Designing a nanobody against a bacterial metal-dependent phosphohydrolase

The target phosphohydrolase: MILSAVRMLEIHSPYTKGHSERVAKLSSILAKQLGLQRDEVTEIYWAALLHDMGKILVPADILNKTGKLTREEFEIVKMHPIWGADVLGNIRELKNIALYVRHHHERFDGKGYPDGLAEKDIPLASRIIAVVDSYDSMIYDRPYRKALKKEDALEEIKRCSGTQFDPEVAKAFLKLIKQDILDKDNSM

The starting nanobody, numbered sequentially along its chain: QVQLQESGGGLVQAGGSLRLSCAASGTTFREFEVGWYRQAPGKERELVAGITIAGNPFYADSVKSRFTISRDNAKNTVYLQMNSLKPEDTAVYYCAASDDPGGYPGYWGQGTQVTVSS

Every structure and every effect on binding described here comes from a computer prediction, not an experiment.

What happens with p.Arg30Lys + p.Pro105Phe? Arg30, in CDR1, makes a backbone hydrogen bond to the target's Arg159 despite their like charges, and Pro105, in CDR3, grazes the target's Tyr144. The pair is predicted to destabilize the complex. Lys30 loses the hydrogen bond and Phe105 gains little contact, so something may be given up for no return.

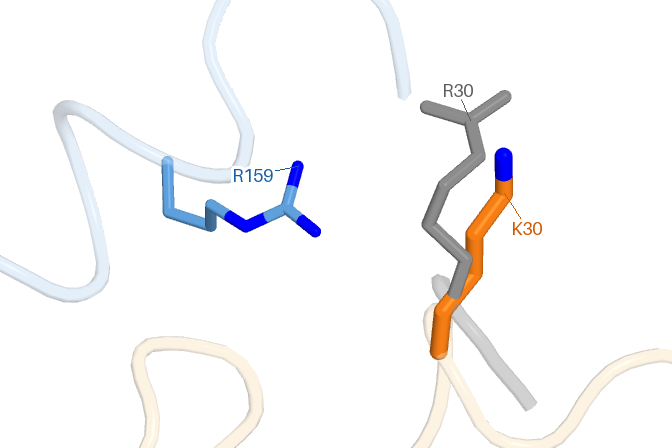
The p.Arg30Lys edit beside target Arg159, with the old side chain gray, the new one orange and target residues blue. Only one of the repeated predictions is pictured each time, with dashes for its possible hydrogen bonds; the discussion ignores those that don't recur across predictions.

How does p.Ile53Trp + p.Gly102Glu fare? Ile53, in CDR2, rests against the target's Arg159 and Cys160 and bonds to its Glu156 through the backbone. The backbone of Gly102, in CDR3, bonds to target Tyr144. The calculation strongly disfavors this design and finds no reliable binding arrangement. Either larger side chain could be crowding a close fit.

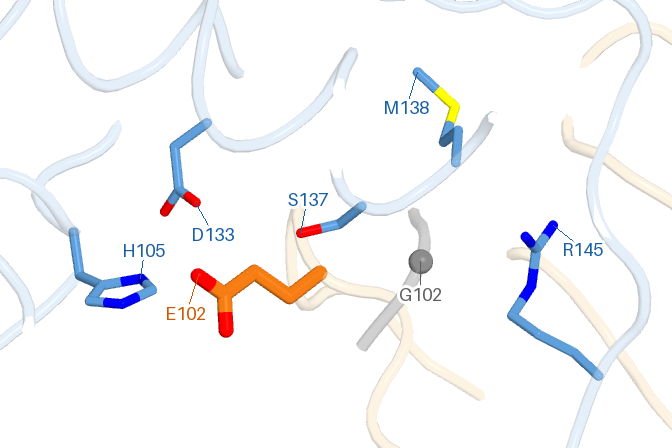
The p.Gly102Glu edit, laid onto the baseline's pose, near target His105, Asp133, Ser137 and Met138.

What about p.Glu31Trp + p.Pro101His? Glu31 only brushes the target's Thr163, while Pro101 sits against its Met138 and Gln164. The edits are predicted to destabilize the complex greatly. With no trustworthy placement of the nanobody, contacts cannot tell us which ring is responsible.

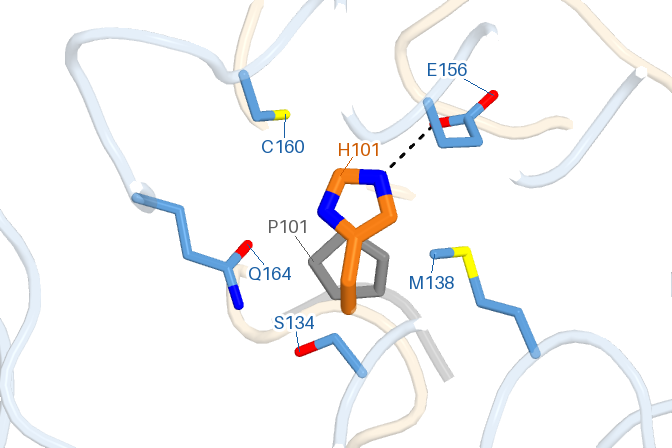
The p.Pro101His edit near target Met138, Cys160 and Gln164.

Can CDR3 take p.Gly102Leu + p.Tyr104Thr? Gly102 has its backbone bond to target Tyr144, and Tyr104 lies among the target's Leu69, Phe74 and Tyr144. This design is heavily disfavored by the calculation, and its docking is uncertain. Leucine may need room that glycine does not, although the change at 104 could also contribute.

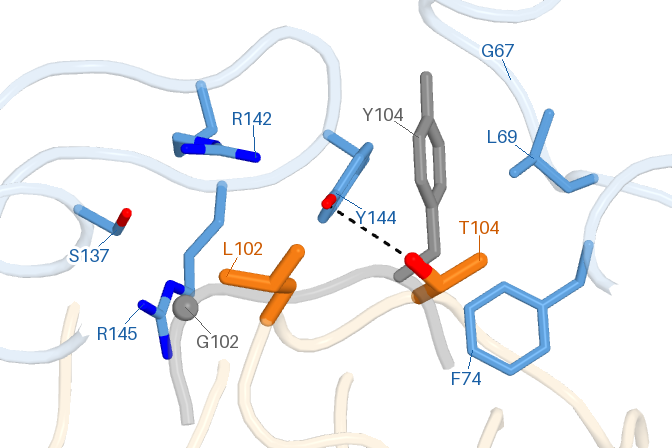
The p.Gly102Leu and p.Tyr104Thr edits near target Leu69, Phe74, Ser137 and Tyr144.

And p.Phe58Asp + p.Tyr104Phe? Phe58, in CDR2, leans on the target's Arg145 and Lys146, and Tyr104 occupies the hydrophobic patch just described. A large destabilization is predicted, with no dependable pose. Aspartate might seem suited to basic neighbors, but an aromatic ring can cover their long hydrocarbon stems. Losing that cover plausibly costs more than losing tyrosine's hydroxyl.

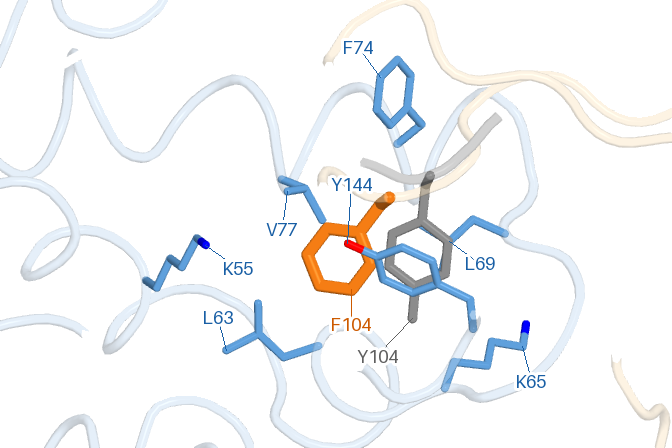
The p.Tyr104Phe edit near target Leu69, Phe74 and Tyr144.

What do you expect of p.Pro101His + p.Tyr104Trp? Pro101 meets target Met138 and Gln164, and Tyr104 meets target Leu69, Phe74 and Tyr144. The calculation is about indifferent, so the baseline stands. His101 touches the target's Met138, Glu156 and Cys160, and Trp104 extends to its Leu63 and Val77. More contact evidently need not mean a better prediction. Histidine can fit at 101, which casts suspicion on p.Glu31Trp in the earlier pairing.

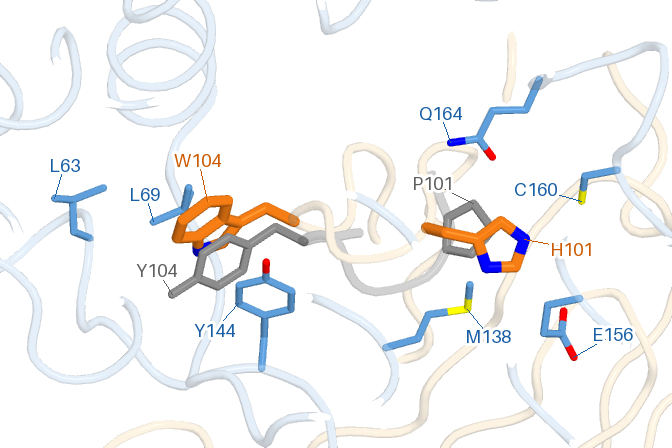
The p.Pro101His and p.Tyr104Trp edits near target Leu63, Leu69, Met138 and Cys160.

Where does p.Ala54Thr + p.Pro101Val lead? Ala54 lies against Glu155, Glu156 and Arg159 on a target helix, with a backbone bond to Glu156, and Pro101 is beside target Met138 and Gln164. The pair is predicted to stabilize the complex, and both edits enter the baseline. Thr54 adds a side-chain hydrogen bond to Glu156. Val101 contacts the target's Met138 and Phe165 and makes a backbone bond to its Gln164. A new hydroxyl and the amide hydrogen that proline lacks could each help, and the credit cannot be divided.

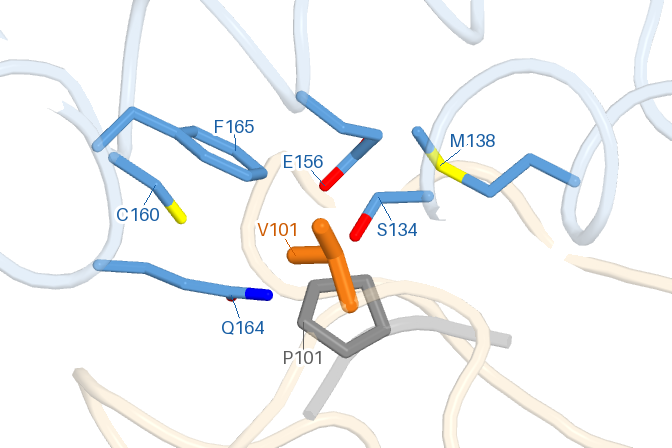
The p.Pro101Val edit near target Met138, Gln164 and Phe165.

How about p.Thr52His + p.Gly103Leu? Thr52 nestles against the target's Leu148 and Glu156, hydrogen bonding to the latter, while Gly103 skims target Tyr144. The calculation disfavors this by a wide margin and cannot settle on a pose. Histidine may not fit threonine's niche, and leucine may hinder a turn that relies on glycine's flexibility.

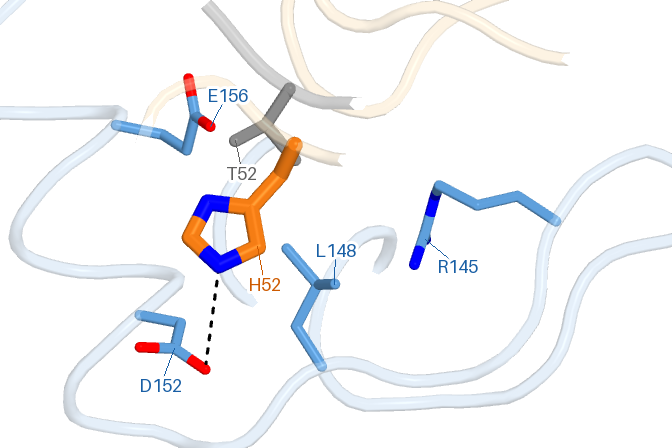
The p.Thr52His edit near target Leu148, Asp152 and Glu156.

What follows from p.Thr52Tyr + p.Thr54Arg? Both threonines hydrogen bond to the target's Glu156, and Thr54 also lies against its Glu155 and Arg159. The complex is predicted to be much less stable, and no convincing arrangement emerges. Arginine could in principle pair with the glutamates, but it would also approach Arg159, and both replacements are probably too long to reproduce the threonines' bonds.

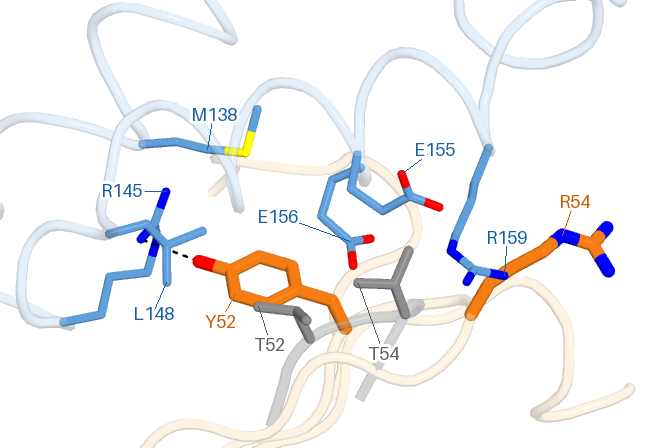
The p.Thr52Tyr and p.Thr54Arg edits near target Leu148, Glu155, Glu156 and Arg159.

What of p.Asp99Trp + p.Asp100Thr? Asp99 bonds to the target's Arg107 through its backbone. In this baseline, Asp100 forms a salt bridge with that arginine and touches target Gln164. The design is disfavored by the calculation. Trp99 keeps the backbone bond and lies along target Arg107 and Lys111, but Thr100 loses the bridge and scarcely reaches Gln164. The added surface apparently fails to repay the removal of two acids near basic residues.

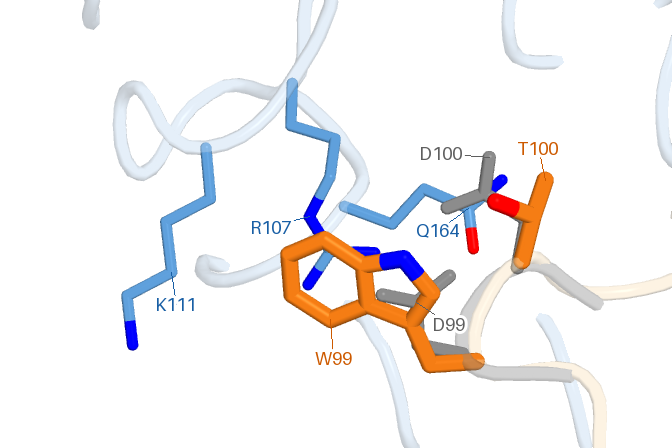
The p.Asp99Trp and p.Asp100Thr edits near target Arg107, Lys111 and Gln164.

How does the loop respond to p.Gly102Tyr + p.Gly103Leu? Gly102 supplies a backbone bond to target Tyr144, which Gly103 touches only lightly. The predicted destabilization is severe, and the nanobody has no credible placement. Adjacent glycines can bend and approach a surface in ways that bulky residues cannot, which is probably what is lost.

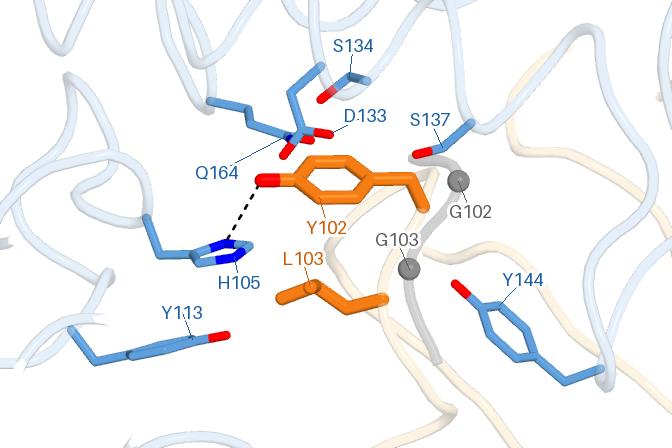
The p.Gly102Tyr and p.Gly103Leu edits near target His105, Ser134, Ser137 and Tyr144.

What would p.Thr52Asn + p.Tyr104His do? Thr52 contacts target Leu148 and Glu156. Tyr104 covers target Leu69, Phe74 and Tyr144 and now also bonds to the backbone of target Gly67. The calculation strongly disfavors the pair. The nanobody shifts, with Asn52 bonding to the backbone of Arg159 instead of to Glu156, and His104 leaving Phe74 and Gly67. Framework residues Tyr37, Arg45 and Leu47 also lose contacts, suggesting that these local changes unseat the wider interface.

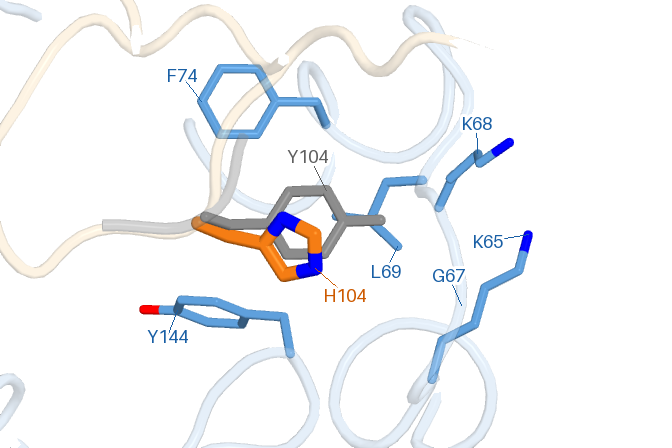
The p.Tyr104His edit near target Gly67, Leu69, Phe74 and Tyr144.

And what of p.Tyr59Arg + p.Gly102Thr? Tyr59 makes only glancing contact with the target's Lys146, and Gly102 bonds to its Tyr144. The pair is predicted to destabilize the complex substantially. Arg59 remains peripheral, while Thr102 presses against target Ser134 and Ser137 and loses the backbone bond. Nearby, the nanobody's Asp100 loses its salt bridge. The likelier cause is that even a modest side chain at 102 displaces the loop.

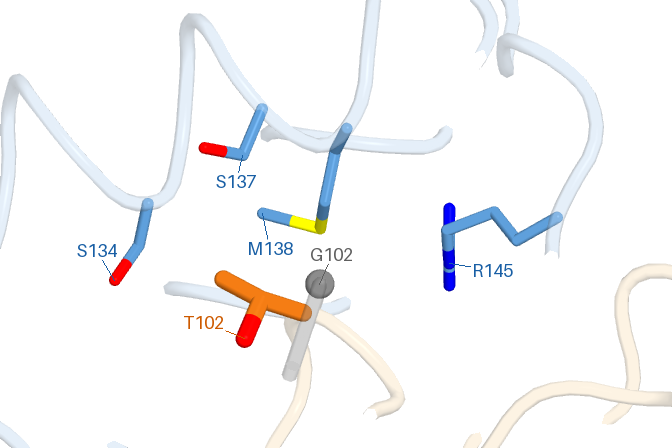
The p.Gly102Thr edit near target Ser134, Ser137 and Met138.

What is your guess for p.Glu31Asp + p.Tyr104Pro? Glu31 forms a salt bridge with target Arg159 in this baseline, and Tyr104 engages target Gly67, Leu69, Phe74 and Tyr144. The design is favored by the calculation and becomes the baseline. Asp31 preserves the bridge, while Pro104 keeps only the Tyr144 contact. The nanobody's Asp100 trades its salt bridge for a hydrogen bond to target Gln164, and its Val101 gains target Ser134 and Cys160 while leaving Phe165. Proline may hold the loop in a suitable shape, though the shorter acid could share the credit.

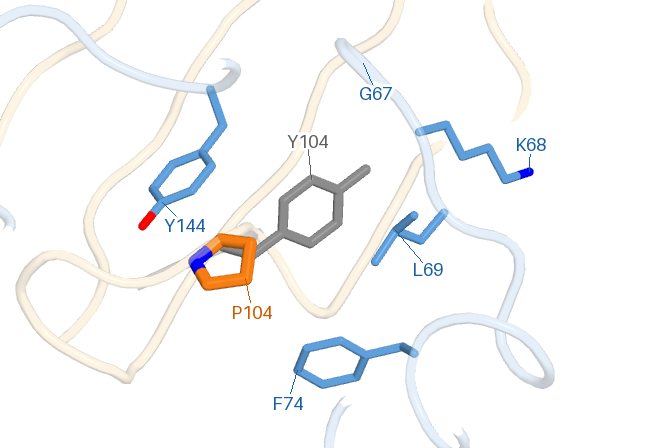
The p.Tyr104Pro edit near target Leu69, Phe74 and Tyr144.

How does p.Arg30Lys + p.Phe58Tyr compare? Arg30 has its backbone bond to target Arg159, and Phe58 lies on target Arg145 and Lys146. Predicted stability is essentially unchanged, and neither edit is kept. Lys30 retains the bond this time, and Tyr58 covers the same residues. A backbone bond and an aromatic face seem to be what these positions contribute.

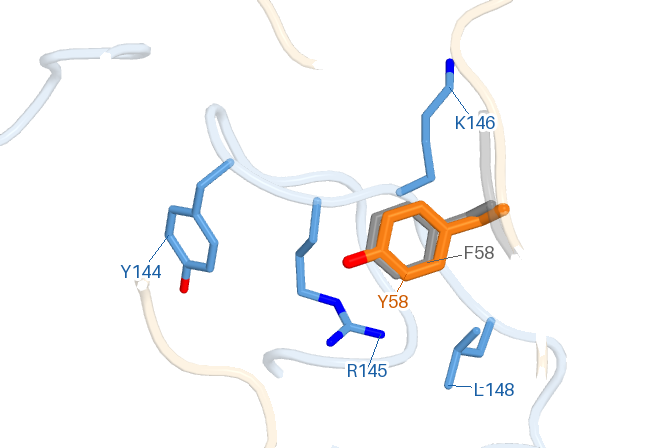
The p.Phe58Tyr edit near target Arg145, Lys146 and Leu148.

What results from p.Gly103Ile + p.Pro104Met? Gly103 grazes target Tyr144, and Pro104 rests against it. This design is sharply disfavored by the calculation. Ile103 only brushes target His105 and Tyr144, and Met104 finds no new partner. The nanobody's Asp100 regains its salt bridge but loses its hydrogen bond to target Gln164. Replacing a glycine and a proline together probably reshapes the loop.

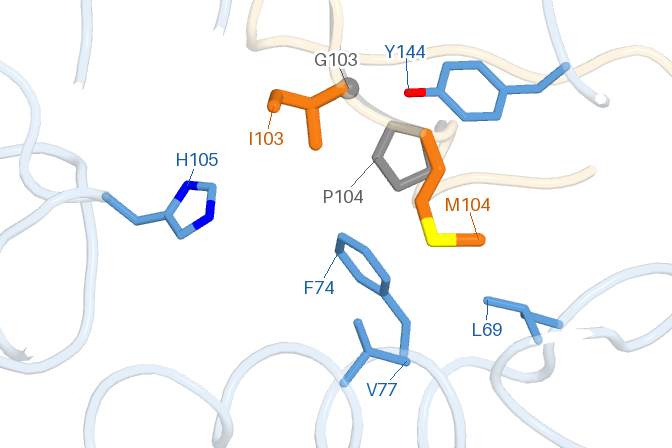
The p.Gly103Ile and p.Pro104Met edits near target Phe74, His105 and Tyr144.

What happens with p.Thr54Pro + p.Gly103Ala? Thr54 bonds to target Glu156 through both backbone and side chain, and Gly103 is at the edge of target Tyr144. The edits are predicted to destabilize the complex considerably. Pro54 still lies against the helix but, having neither amide hydrogen nor hydroxyl, makes neither bond. The nanobody's Thr52 loses its bond to Glu156 too. That broken network is a likely cause, although Ala103 may also strain CDR3.

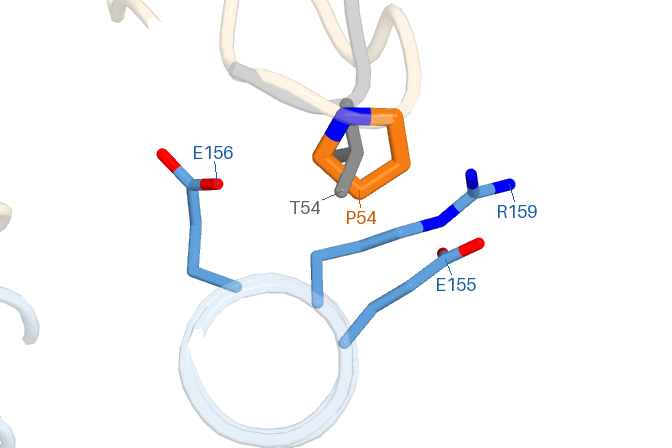
The p.Thr54Pro edit near target Glu155, Glu156 and Arg159.

The best design overall carries p.Glu31Asp + p.Ala54Thr + p.Pro101Val + p.Tyr104Pro. The calculation favors it far above the starting nanobody and models its interface with confidence.

Its sequence: QVQLQESGGGLVQAGGSLRLSCAASGTTFRDFEVGWYRQAPGKERELVAGITITGNPFYADSVKSRFTISRDNAKNTVYLQMNSLKPEDTAVYYCAASDDVGGPPGYWGQGTQVTVSS

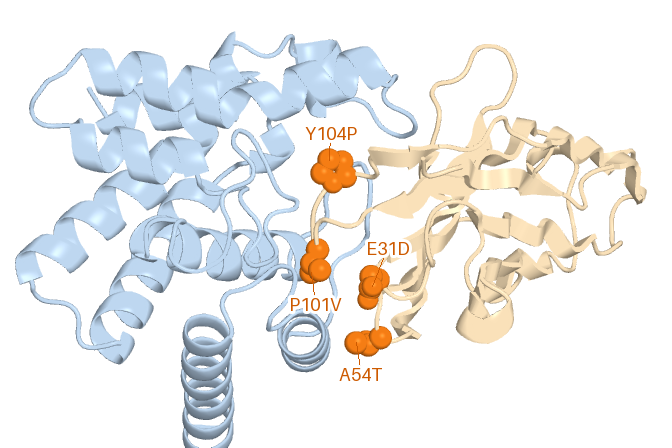
The whole final complex, with the target pale blue, the nanobody pale orange and the side chains that differ from the start as orange spheres.

So what does this target want from a binder? The predictions favor small hydrogen-bond donors around its Glu156, supplied by the nanobody's Thr52 and Thr54 and the backbone of Ile53. They favor an acid at nanobody position 31 facing target Arg159, and an aromatic ring at 58 over target Arg145 and Lys146. The unedited nanobody residues Glu33, Tyr37, Arg45, Leu47 and Trp108 complete that side of the modelled interface, with Glu33 pairing with target Arg145.

In CDR3, the predictions favor acids at 99 and 100, a compact hydrophobic residue with a free backbone amide at 101 beside target Met138, glycines at 102 and 103, and proline at 104 against target Tyr144. Filling the target's Leu69 and Phe74 patch appears optional. The calculation argues against replacing either glycine, putting bulk at 52 or 53, arginine or proline at 54, or an acid at 58. Because the edits all came in pairs, these preferences remain inferences, firmest where several different replacements point the same way.